# Designing a minibinder against a Lahexavirus thioredoxin domain

The target is a thioredoxin domain-containing protein from Lahexavirus, possibly just one domain of it.

Target sequence: MTNVKFFTAAWCVNCKNIKPVVEQYANVEYVDIDTEAGMEAASKLGIRGIPTLVKEDGEKISGANIHKVKEFLGVM

The binder has 93 residues and starts as: KKRLRLKAFYKPKTNSLLAPAYYEDDDDDDDGEQRFYFALFSRRNTRRILRAAKAAGGRPVRLRVRVTIDGRPRLLNLRARFVNGKLTVTRVQ

Structure prediction before any mutation:
């Protein structure tokens, strides 16, 4: 099962929309960009939008397109 | 792009503010990504905010500060607090 960091925030509706799919196909570490640590992590990785998923190897995808998210997670 | 929200965190190691900013208006419809920017504070303004918030002893203080967002200068009304060794900064609506 793929391990991902899920960059998110409470105000992000699209993050909520993809959360069940991501949790179904990956082990998720949530990174809240409204926290100091989460924003620092986002800054280090050059992340400029949410939702963003980051794999252990550094691959990342942004946005809430379910088909692309599943493809990213190796399901499709 | 009607409302700009900003929340900033003080980084003492670099004496800088890490400050995501985003617009709460219409989302970017392209793949449902909500974009945010890093608001850039000068070192002088960072010191000014920190000093004022420390002097207020944990009470909110309001300042008017020029910041750069998405390469464009913006003059913002900010609210800052220094509590338990942490400085937090938000935009006044």
């Amino acid at each position: 099962m793929t391990n991902v960091k899920f960059f998110t925030a409470a105000w992000c509706v699209n993050c909520k929309n993809i959360k069940p799919v991501v949790e179904q196909y990956a082990n998720v570490e949530y990174v809240d960009i409204d926290t100091e640590a989460g924003m620092e992590a986002a800054s280090k990785l050059g992340i400029r939008g949410i939702p963003t998923l980051v794999k252990e190897d550094g691959e990342k995808i942004s946005g809430a397109n379910i088909h692309k998210v599943k493809e990213f997670l190796g399901v499709m | 792009k009607k409302r700009l929200r900003l929340k900033a965190f003080y980084k003492p190691k670099t004496n800088s503010l890490l400050a995501p900013a985003y617009y709460e208006d219409d989302d970017d419809d392209d793949d449902g990504e909500q974009r945010f920017y890093f608001a850039l504070f000068s070192r002088r303004n960072t010191r000014r905010i920190l000093r004022a918030a420390k002097a207020a002893g944990g009470r909110p203080v309001r300042l008017r500060v020029r910041v750069t967002i998405d390469g464009r200068p913006r003059l913002l009304n900010l609210r800052a607090r220094f509590v338990n060794g942490k400085l937090t900064v938000t935009r006044v609506q």

The site spans the target's Trp11 and Asn14, the loop and helix from Ile33 to Ser43, the loop from Gly46 to Pro51, and the stretch from Ser62 to Lys68. All structures and binding effects here are computed, and none has been tested by experiment.

Each design alters the incumbent, the best design so far, and is compared with it. Changes always refer to binder residues.

## Y22F/Q34P

Q: The binder's Tyr22, on strand 2, hydrogen-bonds to the target's Trp11 and lies against it. Its loop residue Gln34 also touches Trp11 and pairs backbones with target Ile50. What do Phe and Pro do here?

A: Predicted binding is weaker, and the start remains the incumbent. The model cannot place this binder reliably. Proline lacks a backbone NH and might disrupt the pairing, but either change could be responsible.

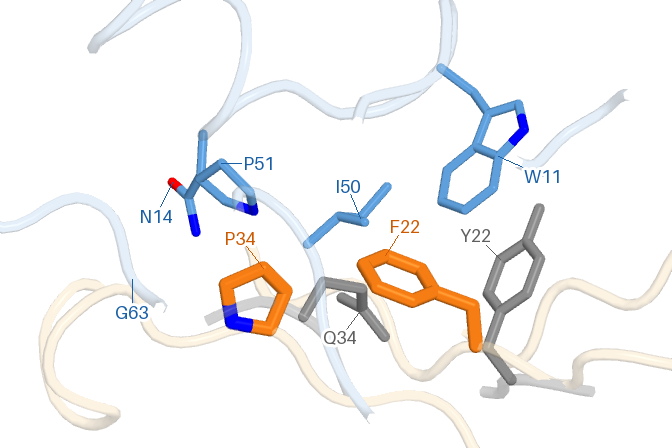
Y22F/Q34P near target Trp11, Asn14 and Ile50, with old side chains gray, new ones orange and target residues blue. Each close-up shows one of several predicted models, with close polar atoms joined by dashes; some don't hold up in repeat predictions, and the text doesn't count them.

## Y22H

Q: What if only Tyr22, with its hydrogen bond and ring contact to target Trp11, changes to histidine?

A: This is a better predicted binder and becomes the incumbent. His22 rests on Trp11 without the hydrogen bond, while binder Lys11 newly touches target Glu36 and binder Phe36 reaches target Ile50. The smaller ring may let its neighbors settle closer.

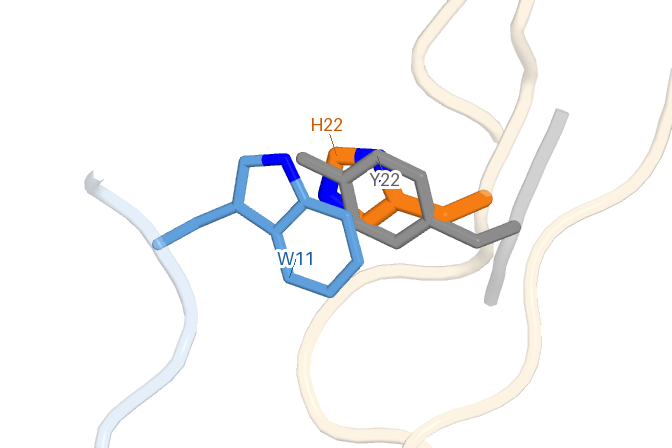
Y22H beside target Trp11.

## E33Y/Q34E

Q: Binder Glu33 lies on the target's Gly49 and Ser62, next to Gln34, which meets Trp11 and Ile50. How do Tyr and Glu compare?

A: They weaken predicted binding and are dropped. Tyr33 adds a hydrogen bond to Gly49's backbone, and Glu34 bonds to target Val13 and Asn14, though binder Asp31 stops packing against target Lys68. The cost of partly burying a charge may outweigh the new bonds.

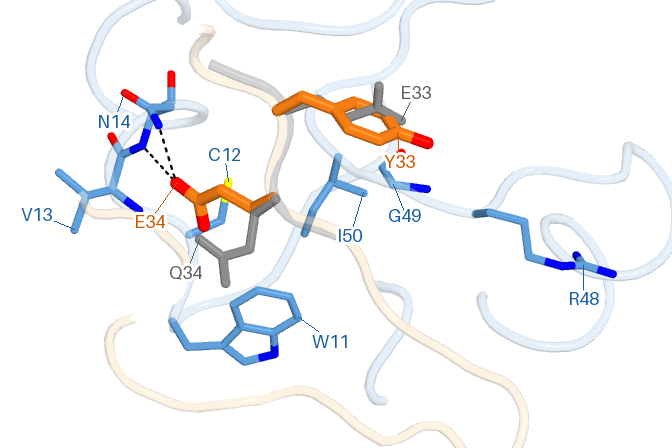
E33Y/Q34E with target Trp11 to Asn14 and Arg48 to Ile50.

## F38Y/L40N

Q: On binder strand 3, Phe38 sits against target Met39, Ser43 and Arg48, while Leu40 has no consistent contact. What follows from Tyr and Asn?

A: Predicted binding is stronger, so both carry forward. Tyr38 keeps the ring contacts and hydrogen-bonds to the backbone of target Ala42 and Ile47. Binder Gln34 leaves Trp11 and bonds to Asn14's backbone. Since Asn40 has no steady contact either, the added hydroxyl is a plausible cause, though it is not tested alone.

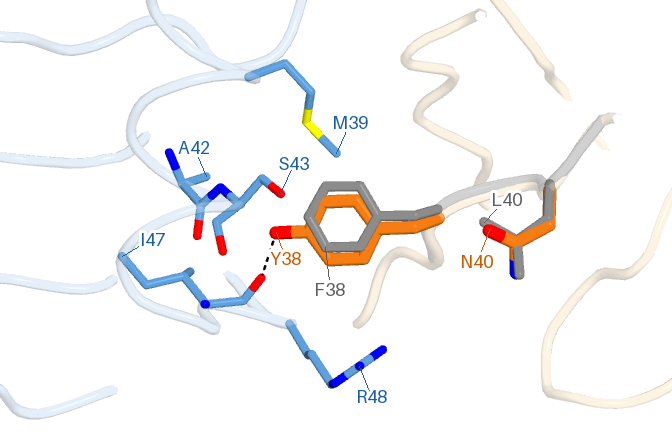
F38Y/L40N with target Met39, Ala42, Ser43, Ile47 and Arg48.

## G32N/E33F

Q: The backbone of binder Gly32 bonds to target Asn14, and Glu33 touches Gly49 and Ser62. How does the loop take Asn and Phe?

A: The result is a poorer predicted binder, and the incumbent stays. Asn32 adds contact with target Ala64 and Phe33 with Gly63, but binder Asp31 and Gln34 lose hydrogen bonds to target Asn65 and Asn14, respectively. The added bulk may displace the loop.

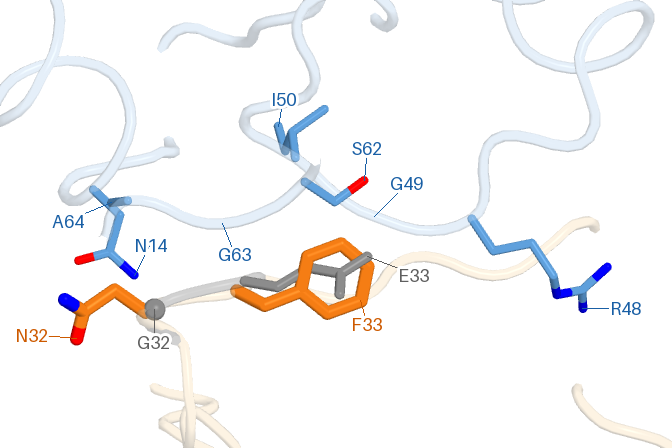
G32N/E33F near target Asn14, Gly49 and Ser62 to Ala64.

## L18I/D31E

Q: Binder Leu18, on strand 2, touches target Met39 and Glu40. Asp31 pairs backbones with Ala64 and Asn65 and forms a salt bridge with Lys68. Do Ile and Glu matter?

A: Predicted binding is about the same, and neither is kept. Glu31 reproduces the aspartate's contacts, suggesting that either acid serves. Ile18 loses Glu40, while binder Asp70 gains a salt bridge with target Arg48.

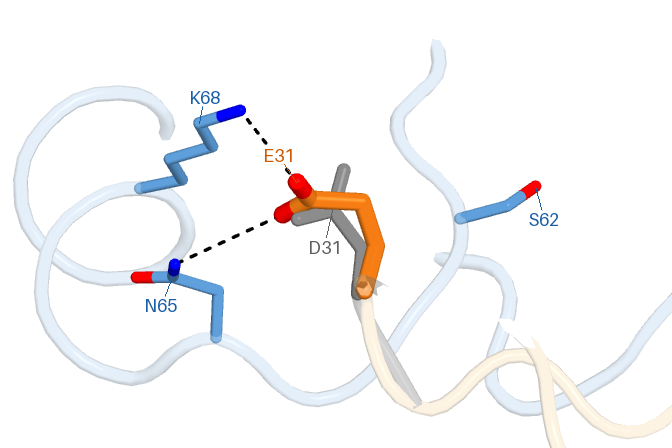
D31E with target Ser62, Asn65 and Lys68.

## Q34L

Q: Binder Gln34 now touches target Cys12 and hydrogen-bonds to the backbone of Val13, Asn14 and Ile50. What does leucine do?

A: It leaves predicted binding weaker and is discarded. Leu34 keeps the Ile50 pairing and leans on Trp11, but its hydrocarbon side chain cannot bond to Val13 or Asn14, a likely cost. The binder's Asp31 and Tyr38 also lose bonds to target Asn65 and Ala42, respectively.

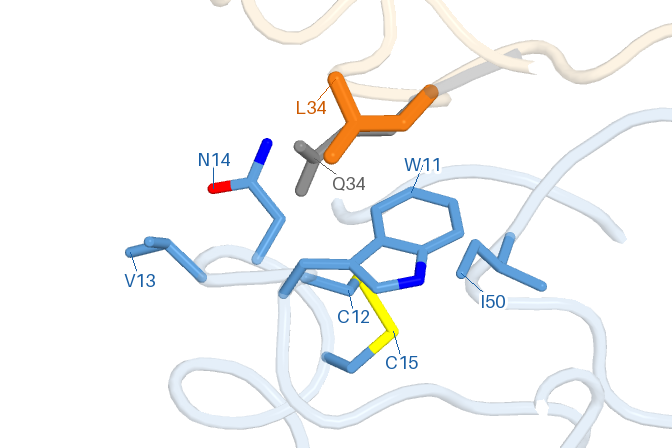
Q34L with target Trp11 to Cys15 and Ile50.

## K11Y/L18V

Q: Binder Lys11, on strand 1, forms salt bridges with target Glu36 and Glu40, and Leu18 touches Met39 and Glu40. What comes of Tyr and Val?

A: The pair makes a poorer predicted binder and is set aside. Tyr11 only rests on Glu36, Val18 reaches only Met39, and binder Phe36 loses Met39. The hold on this helix seems looser, but the two effects cannot be separated.

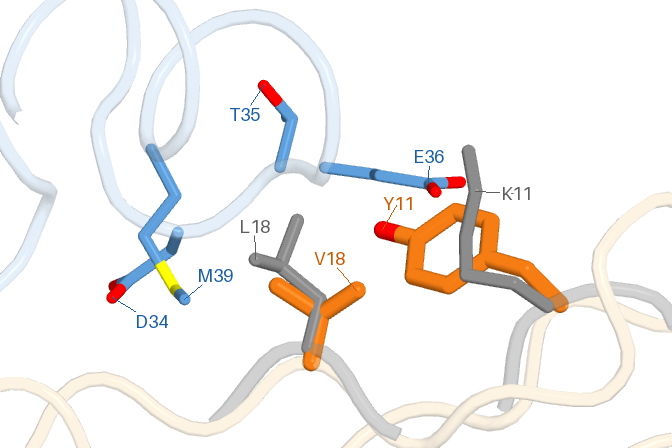
K11Y/L18V near target Asp34 to Glu36 and Met39, with the old binder laid onto the new pose.

## F36V

Q: The binder's loop residue Phe36 nestles among target Trp11, Ile33, Met39 and Ile47 to Gly49, pairing backbones with Arg48. How does valine fare?

A: Predicted binding weakens, so Phe stays. Val36 retains only Trp11, Ile33 and the backbone pairing, and binder Gln34 and Tyr38 lose hydrogen bonds. Valine is probably too short for this largely hydrophobic pocket.

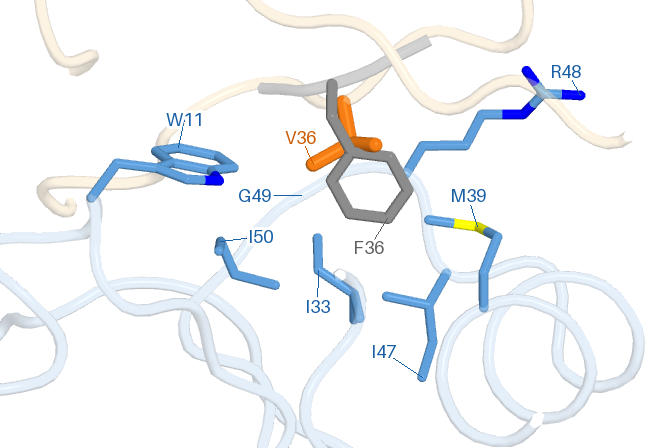
F36V among target Trp11, Ile33, Met39 and Ile47 to Ile50.

## D28P/E33A

Q: In the binder's loop, Asp28 hydrogen-bonds to target Asn14, and Glu33 lies on Gly49 and Ser62. What happens with Pro and Ala?

A: A better predicted binder emerges and takes over as incumbent. Pro28 only grazes Asn14, Ala33 just brushes target Ile50, Ser62 and Gly63, and binder Asp31 stops packing against Lys68. Contacts do not explain the gain, though a stiffer, less charged loop might.

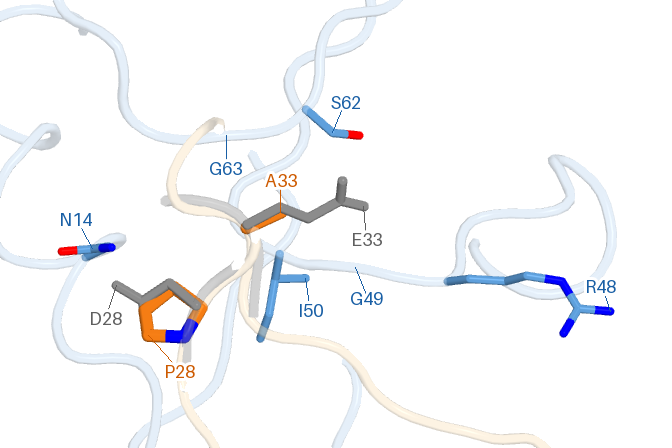
D28P/E33A near target Asn14, Arg48 to Ile50, Ser62 and Gly63.

## L18F/F36L

Q: Binder Leu18 touches target Met39 and Glu40, while Phe36 occupies the pocket by Trp11 and Ile33. What if the two trade side chains?

A: Predicted binding is weaker, and the incumbent holds. Phe18 adds target Ser43, Leu36 loses Ile33 and Ile47, and binder Phe9 slips off target Asp34 and Thr35. The larger ring at 18 may shift the sheet, but neither change is isolated.

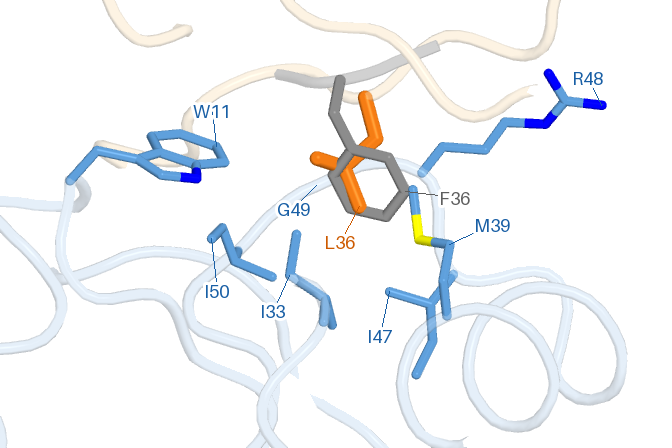
F36L among target Trp11, Ile33, Met39 and Ile47 to Ile50.

## F36Q

Q: How does glutamine compare with binder Phe36, which reaches target Trp11, Ile33, Met39 and Ile47 to Ile50?

A: It is a far poorer predicted binder and is not kept. Gln36 touches only Ile33, Met39 and Arg48, although the backbone pairing survives. Its polar amide probably sheds water without finding a partner among the nonpolar groups.

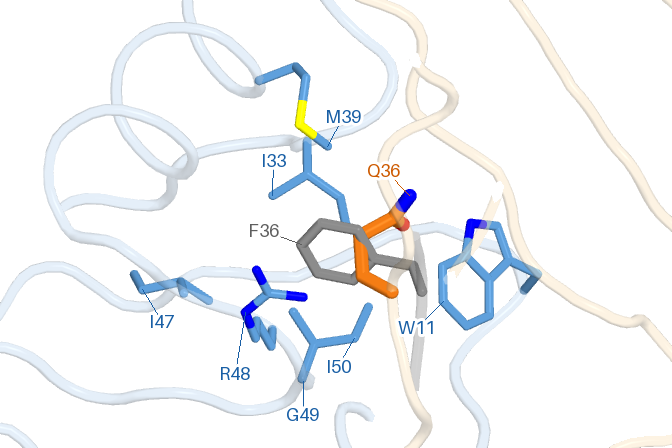
F36Q among target Trp11, Ile33, Met39 and Ile47 to Ile50.

## L18M

Q: Binder Leu18 rests on target Met39 and Glu40. What difference does methionine make?

A: Predicted binding is essentially unchanged, so Leu remains. Met18 touches only Met39, suggesting that the Glu40 contact contributes little.

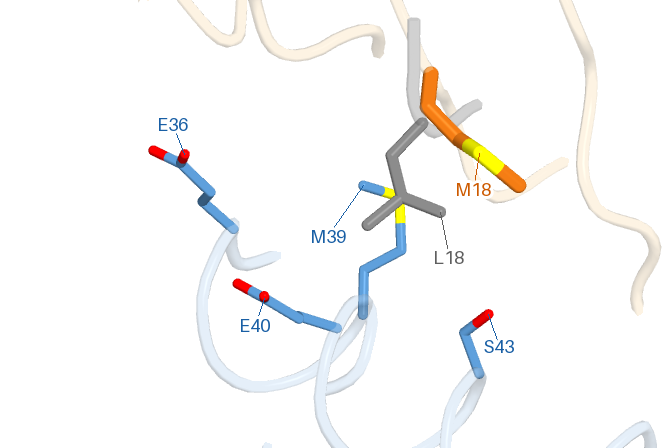
L18M with target Glu36, Met39, Glu40 and Ser43.

## H22Y/Q34N

Q: Binder His22 lies on target Trp11, and Gln34 reaches Cys12, Val13, Asn14 and Ile50. What do Tyr and Asn bring?

A: They bring weaker predicted binding, and both are dropped. Tyr22 and Asn34 each touch Trp11, while binder Phe36 loses it. Asn34 keeps the Ile50 pairing but seems too short to reach Val13 and Asn14. Undoing the earlier Y22H gain may also contribute.

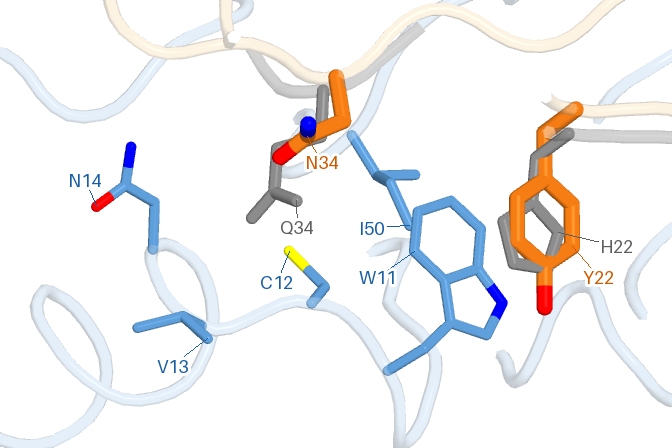
H22Y/Q34N with target Trp11 to Asn14 and Ile50.

## P20M

Q: Binder Pro20, on strand 2, touches target Met39. What is the effect of methionine?

A: Predicted binding is stronger, giving a new incumbent. Met20 reaches target Ile33 as well as Met39, which now meets binder Phe9 in place of Phe36 and Tyr38. The longer side chain likely fills hydrophobic space, and removing proline may also suit the strand.

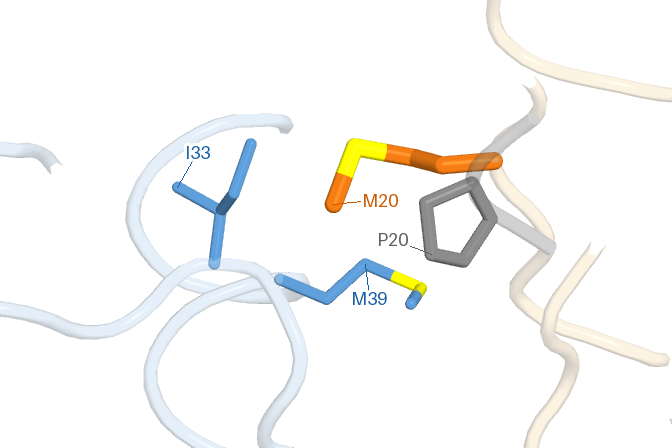
P20M with target Ile33 and Met39.

## F9K/H22L

Q: Binder Phe9, on strand 1, covers target Asp34, Thr35, Glu36 and Met39, and His22 lies on Trp11. How do Lys and Leu perform?

A: Predicted binding is much weaker, and the incumbent stands. Lys9 touches only Glu36 and Met39, with no salt bridge, and Leu22 still meets Trp11. Binder Lys11 loses its bridge to Glu36, and binder Phe36 loses Trp11. Either missing ring could matter, as flexible side chains replace flat packing surfaces.

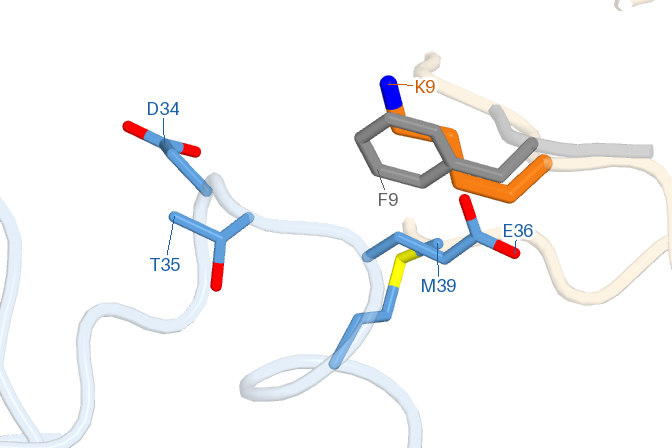
F9K with target Asp34 to Glu36 and Met39.

## K11Q/F36L

Q: Binder Lys11 forms salt bridges with target Glu36 and Glu40, and Phe36 touches Trp11, Ile33 and Ile47 to Gly49. What about Gln and Leu?

A: Together they make a better predicted binder, and both are kept. Gln11 scarcely meets either glutamate, so those bridges appear dispensable. Leu36 trades Ile47 for Ile50 and keeps the other contacts. Leucine may fit better now that Met20 shares the patch, but neither change is tested alone.

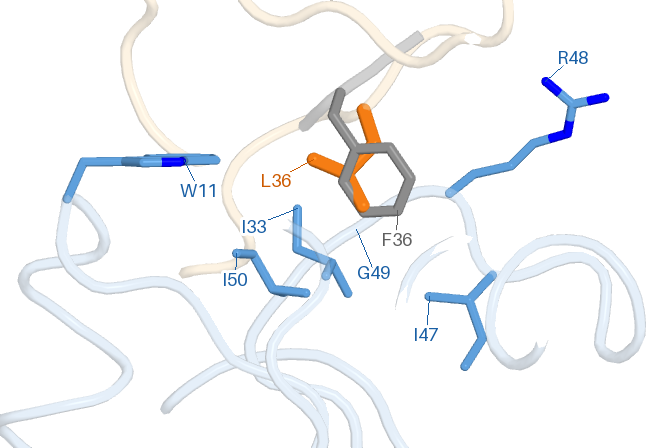
F36L among target Trp11, Ile33 and Ile47 to Ile50.

## What this target wants from a binder

The best design carries K11Q/P20M/Y22H/D28P/E33A/F36L/F38Y/L40N. It is a far better predicted binder than the start, with a confidently modeled interface.

Final sequence: KKRLRLKAFYQPKTNSLLAMAHYEDDDPDDDGAQRLYYANFSRRNTRRILRAAKAAGGRPVRLRVRVTIDGRPRLLNLRARFVNGKLTVTRVQ

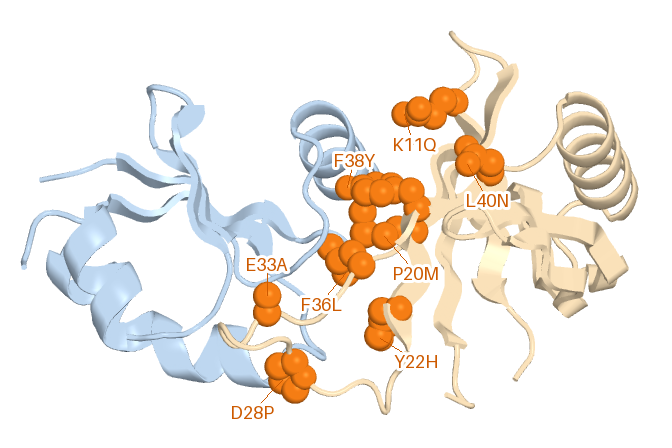
The final complex, with the target pale blue, the binder pale orange and side chains that differ from the start as orange spheres.

The predictions favor a hydrophobic center over the target's Trp11, Ile33 and Met39. The binder supplies it with Phe9, Met20, a medium nonpolar residue at 18, and Leu or Phe at 36. Histidine at 22 is preferred to tyrosine against Trp11.

Polar anchors surround this center. Binder Tyr38 bonds to the backbone of target Ala42 and Ile47, and an acid at 31 meets target Lys68. Binder Lys7 bonds to the backbone of target Asp34, and binder Lys86 bridges to target Glu36. Binder positions 31, 34 and 36 pair backbones with target Ala64 and Asn65, Ile50, and Arg48, respectively. Glutamine stays at 34, where every design replacing it has weaker predicted binding, and small residues at 32 and 33 appear to suit the loop.

The predictions argue against a short or polar side chain at 36 and, less certainly, against aromatic rings at 33 or losing the rings at 9 and 22 together. Extra hydrogen bonds and salt bridges do not by themselves ensure stronger predicted binding.